Redesigning a minibinder for a Ligilactobacillus salivarius YopX domain protein

The surface this binder covered ran from an acidic, largely helical patch, past exposed loop backbone, to loops bearing aromatic and methionine side chains. It belonged to the YopX protein domain-containing protein of Ligilactobacillus salivarius, and the 80-residue minibinder met it with two helices. Structures and binding effects alike were computed, not measured, and may be mistaken.

Target sequence: MEEYGTLHAEPIKVGKYKGHKYFVNMNQFLCLNGYAEIPENWKDGEEDYIDVHGGVTFKGYLMNGEDKVRVIGFDTMHAGDSSAYWNLSRVEIECKHLIDGIIEVMEEDNKETEEE

Starting binder: MRLSEGGRRRRERRERRERNRAKSRESVKFKIEMYKLLIDFLTAILEAGGLSERAEAAIEALVEANENSYEYYIRELAKL

Modelled complex:
């Protein structure tokens, strides 16, 4: 079983989009990061097909209260990023883009595995 | 024609994956350097001394947490 990281920091924001939870937190570098729920049967590496700001940079779990949620995520801690630009509202929009990408990958996988 | 379309779709998916992996690789490299800098900074604070027991324990816990993050991203980089 591969080891995944677990985020213990309480989310600043918890939202839901198209049936998937998303989370925003702030790291110790004071950058907002976004995360989206993925199913437990998500295949490692499928997140590479998702376009999101700076690429997917986190794969693992996030604690939301007592709930341990499997997530993938991105950050706004890249060269050229600005905290004035990557405010909460913009990070939430990017979380929704991430969820759209997750849904798209799941739909593409279903098409790829259809037989006859 | 159908095989041609399927072949083009698979090529485009591979190219998208390669672009995204390159983005993630650069992002992860940057995070590794930032965690390394933070660990060095916190360690220097500990080595300077003069902290209360509570402050020292808090800084030590932060070092450990950031070392775990550093190791996590080292492993992620190896996969990219």

What R17L/K31W/Y35T did, basically, was reduce predicted binding. In the starting binder, R17 formed a salt bridge with target D48, K31 paired with target D75, and Y35 rested against target F29. The variant could not be placed reliably, so its contacts were unknown, though losing those charge pairs was a plausible cause.

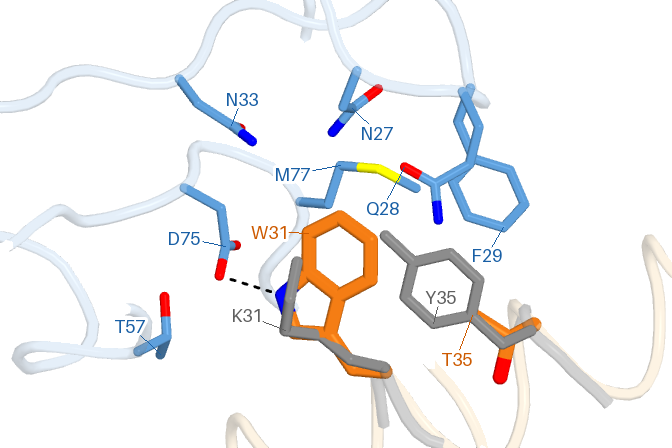
K31W and Y35T near target F29, D75 and M77, with old side chains gray, new ones orange and target residues blue. Each close-up shows one of several predicted models, with close polar atoms joined by dashes; the text counts only contacts that most of the models share.

Against the starting design, R13A/R17T came out far worse in the prediction. Both arginines had lain against target Y49, with R13 pairing with target E108 and D109, and R17 with D48. Again no dependable bound arrangement emerged, suggesting that the acidic patch needed at least one of these long, positive side chains.

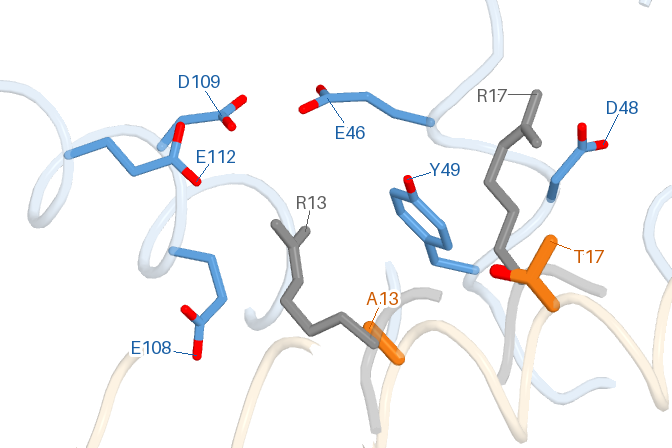
R13A and R17T near target D48, Y49, E108 and D109.

R54A was evaluated for its effect on binding, and the computed call was neutral. Neither arginine nor alanine at this second-helix position kept up any contact with the target, which probably explained the indifference. The starting design remained the current lead.

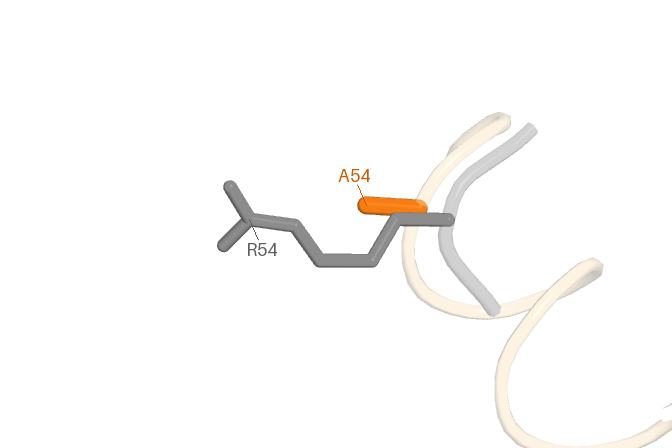
R54A, with no target residue close enough to be drawn.

For S24V/S69T, the call was that predicted binding went up. Binder S24, in the first helix, had hydrogen-bonded to the backbone of target V56, whereas valine sat against target G55. Glycine leaves the backbone accessible, so a small nonpolar group may have fitted well there. Binder position 69 made no lasting contact either way, but neither change was tested alone. Both were carried forward.

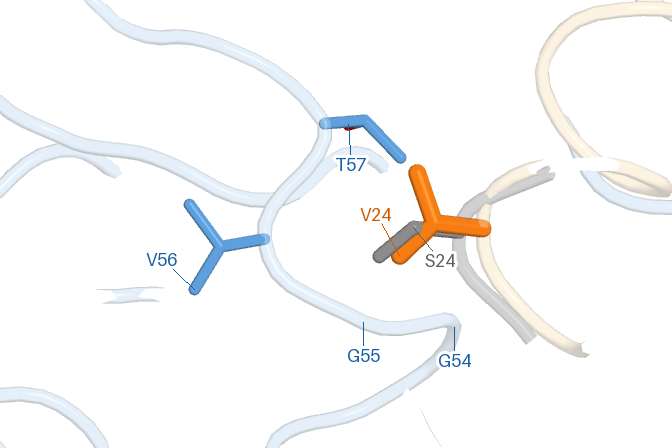
S24V beside target G54, G55, V56 and T57.

The N66S variant was predicted to bind far more strongly than the current lead. Both asparagine and serine at this second-helix position only grazed target Q28, which explained little. However, binder Y35 gained a hydrogen bond and packing with Q28, so the smaller serine may have let that pair settle together. This variant became the current lead.

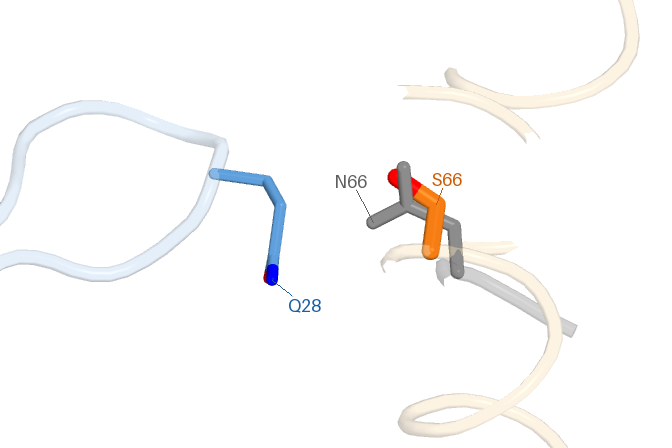
N66S beside target Q28.

What R16W did was leave modelled binding about where it was. In the first helix, tryptophan kept the arginine's packing with target Y49 and D51 and added I50, but lost the hydrogen bond to the Y49 backbone. Binder N20 also lost hydrogen bonds to target I50 and D51. The gains and losses may have cancelled, and the change was not kept.

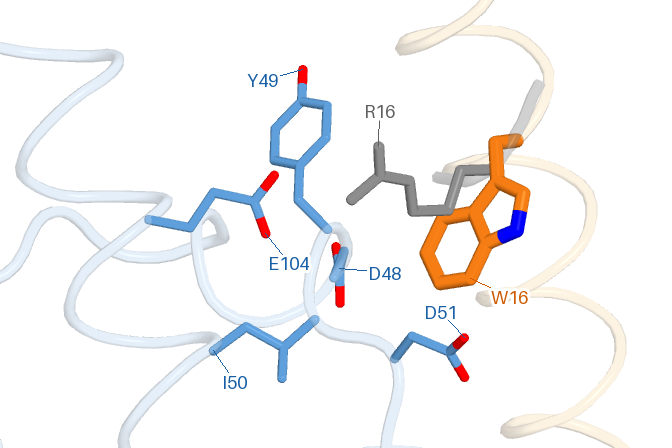
R16W near target Y49, I50 and D51.

Compared with the current lead, L38K was computed to be far worse. The first-helix leucine had leaned on target Q28 and F29, and lysine still did, even adding a hydrogen bond to Q28. Partly burying a charge beside the phenylalanine was probably costly. Binder Y72 also lost its packing against target G5 and F58.

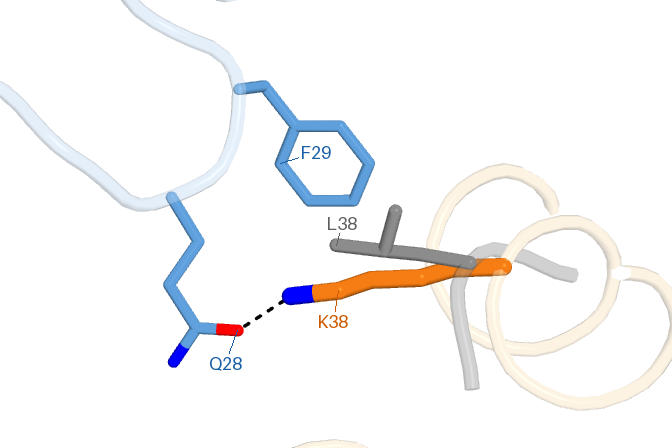
L38K beside target Q28 and F29.

When R19K/S66D was evaluated, the predicted effect was unfavorable. Binder position 19 stayed out of steady contact. Aspartate at 66 hydrogen-bonded to target Q28, which serine had only brushed, while binder Y35 lost its hold on Q28. That fitted the idea that position 66 did best by leaving Q28 to Y35, although S66D was not isolated.

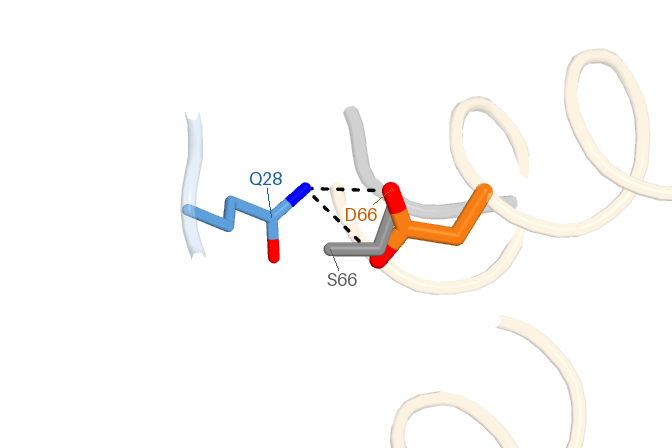
S66D beside target Q28.

The call for V28L/F30Y/T69K was a rise in expected binding. Leucine at 28 reached target T57, where valine had made no lasting contact. Binder F30 had skimmed target M77, whereas tyrosine lay across M77, H78 and A79. Lysine at 69, like threonine before it, made only glancing contact. Fuller coverage by the first helix was a likely reason, but the credit belonged to the set, which became the current lead.

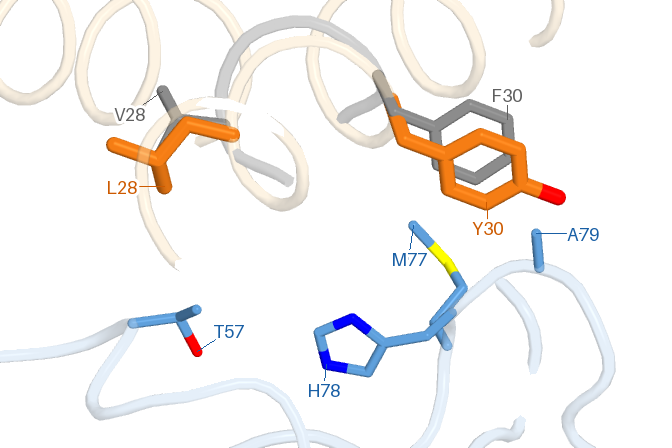
F30Y and V28L near target T57, M77, H78 and A79.

The R13N/N20M/K69R variant was expected to bind less strongly than the current lead. Asparagine at 13 gave up salt bridges with target E46 and E112. Binder N20 had hydrogen-bonded to target D51 and the backbone of D48 and I50, while methionine merely lay against them. Arginine at 69 gained packing with target Y4 and F58 and a hydrogen bond to the target's Y35, apparently too little to offset the polar losses.

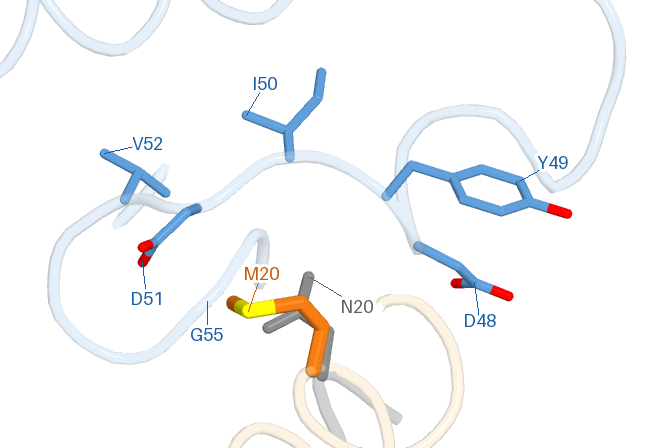
N20M among target D48, I50 and D51.

What Y72T did was sharply reduce predicted binding. From the second helix, Y72 had nestled against target Y4, G5 and F58 and hydrogen-bonded to the backbone of K59, while its own backbone bonded to Y4. Threonine kept only the packing with Y4. It has a hydroxyl too, but presumably lacked the reach and broad ring this site favored.

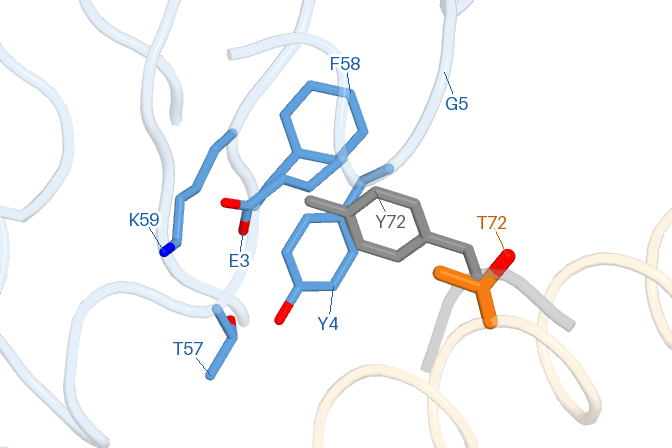
Y72T near target Y4, G5, F58 and K59.

Set against the current lead, R17S/R21F was modelled as far worse. Both first-helix arginines had formed salt bridges with target D48. Serine retained only contact with target Y49, and phenylalanine found no steady partner. Stripping those positive partners from D48 was the likely problem.

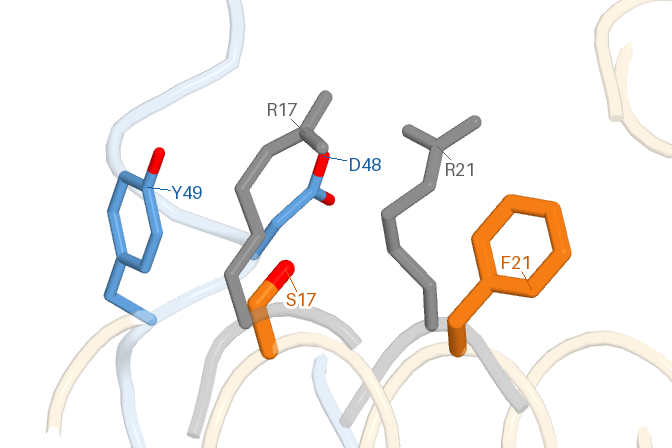
R17S and R21F near target D48 and Y49.

R9K/Y35I was assessed, and the predicted effect was strongly unfavorable. Lysine at 9 lost the arginine's salt bridges with target E108 and E115. Isoleucine at binder position 35 still touched target Q28 and F29, but lacked the tyrosine's hydrogen bond to Q28 and its contact with M77. On this variant alone, either change could have been responsible.

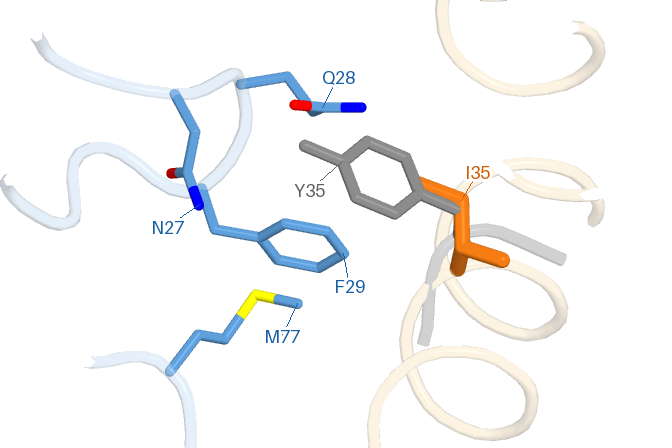
Y35I near target Q28, F29 and M77.

For R9D, the call was that computed binding stayed flat. Aspartate lost the same salt bridges with target E108 and E115, despite which the charge reversal cost nothing apparent. Those pairs, early in the first helix, were perhaps too exposed to water to matter. That pointed to Y35I as the likelier cause of the previous drop. The current lead kept R9.

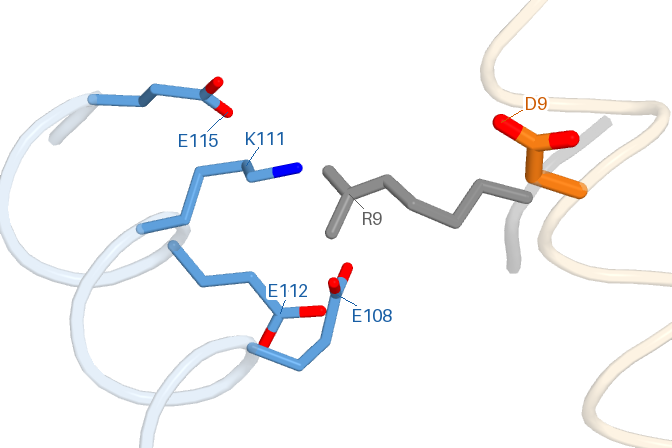
R9D near target E108, K111, E112 and E115.

The R21A/L38V variant was predicted to bind much less strongly than the current lead. Alanine at 21 lost the salt bridge and packing with target D48, while valine at 38 still met target F29, though with a shorter side chain. Both variants that removed binder R21 had now fared badly, which suggested a real role, but each carried another change.

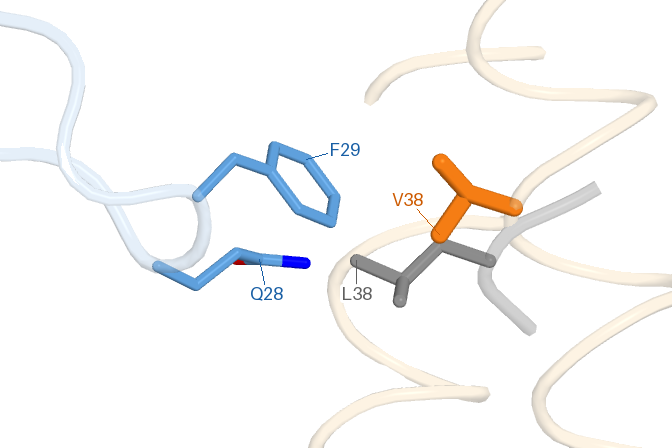
L38V beside target Q28 and F29.

What R13V/S27N/Y72F did was cut expected binding steeply. Valine at 13 stayed against target Y49 but could not pair with E46 or E112. Asparagine at 27 traded serine's hydrogen bonds with target H78 and the G54 backbone for bonding to the M77 backbone and packing with H78. Phenylalanine at 72 kept only target Y4, as threonine had. The tyrosine hydroxyl may therefore have anchored the ring through the backbone of target K59, although the blame could not be divided.

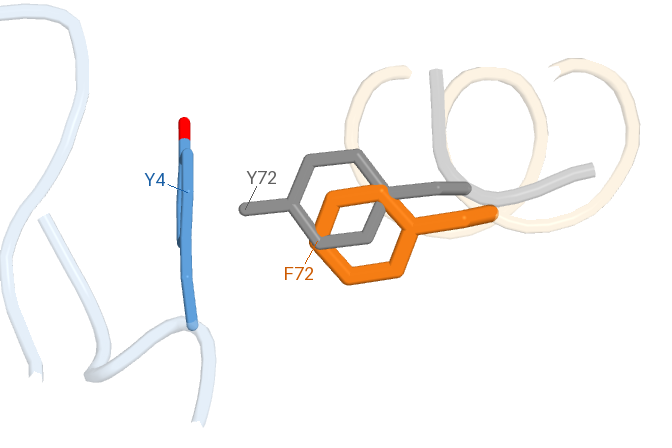
Y72F beside target Y4, with the old binder laid onto the new pose.

Relative to the current lead, R16F was predicted to be about equivalent. Arginine had touched target Y49 and paired with E104, whereas phenylalanine spread over Y49, I50 and D51, and binder N20 lost its hydrogen bond to D51. As with tryptophan, extra packing seemed to balance lost polar contacts, and the change was not adopted.

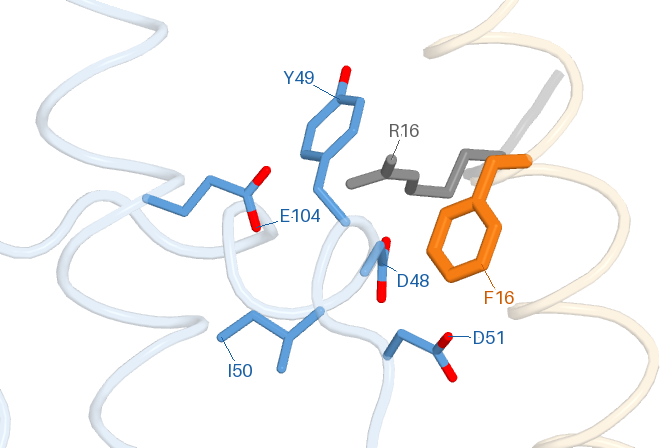
R16F near target Y49, I50, D51 and E104.

The best design overall carried S24V/V28L/F30Y/N66S/S69K relative to the start, and its predicted binding was far better, with a confidently modelled interface.

Final binder: MRLSEGGRRRRERRERRERNRAKVRESLKYKIEMYKLLIDFLTAILEAGGLSERAEAAIEALVEASENKYEYYIRELAKL

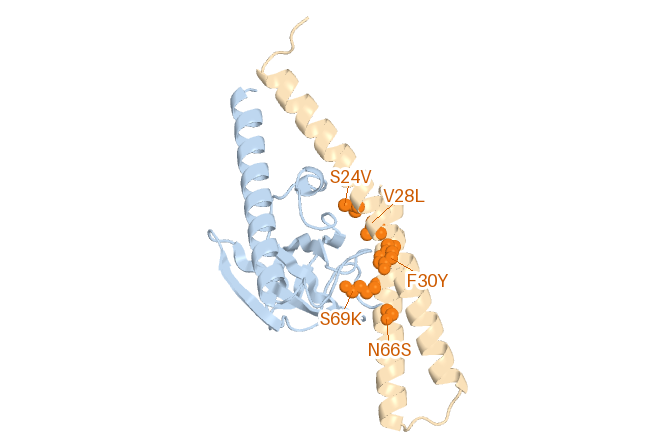
The final complex, with the target pale blue, the binder pale orange and the side chains that differ from the start as orange spheres.

At the target's acidic patch, the predictions favored arginines at binder positions 13, 17 and 21, facing E46, E112 and D48, and an asparagine at 20 to bond with the neighboring backbone, although all of that evidence came from combined changes. Further along the first helix, also in combination, they favored a small hydrophobic residue at 24 over target G55, serine at 27, leucine at 28 against target T57, tyrosine at 30 across the target's M77 loop, and lysine at 31 opposite target D75.

Around target Q28 and F29, the preferred binder residues were tyrosine at 35, leucine at 38 and a small, neutral serine at 66. Tyrosine at 72 suited the site formed by target Y4, G5, F58 and K59. Single changes gave the clearest support for binder positions 38, 66 and 72, while 9, 16 and 54 tolerated what was tried. The predictions argued against removing the arginines around target D48, placing a charge at binder position 38 or 66, and replacing the binder's tyrosines at 35 and 72 with side chains lacking either the ring or the hydroxyl.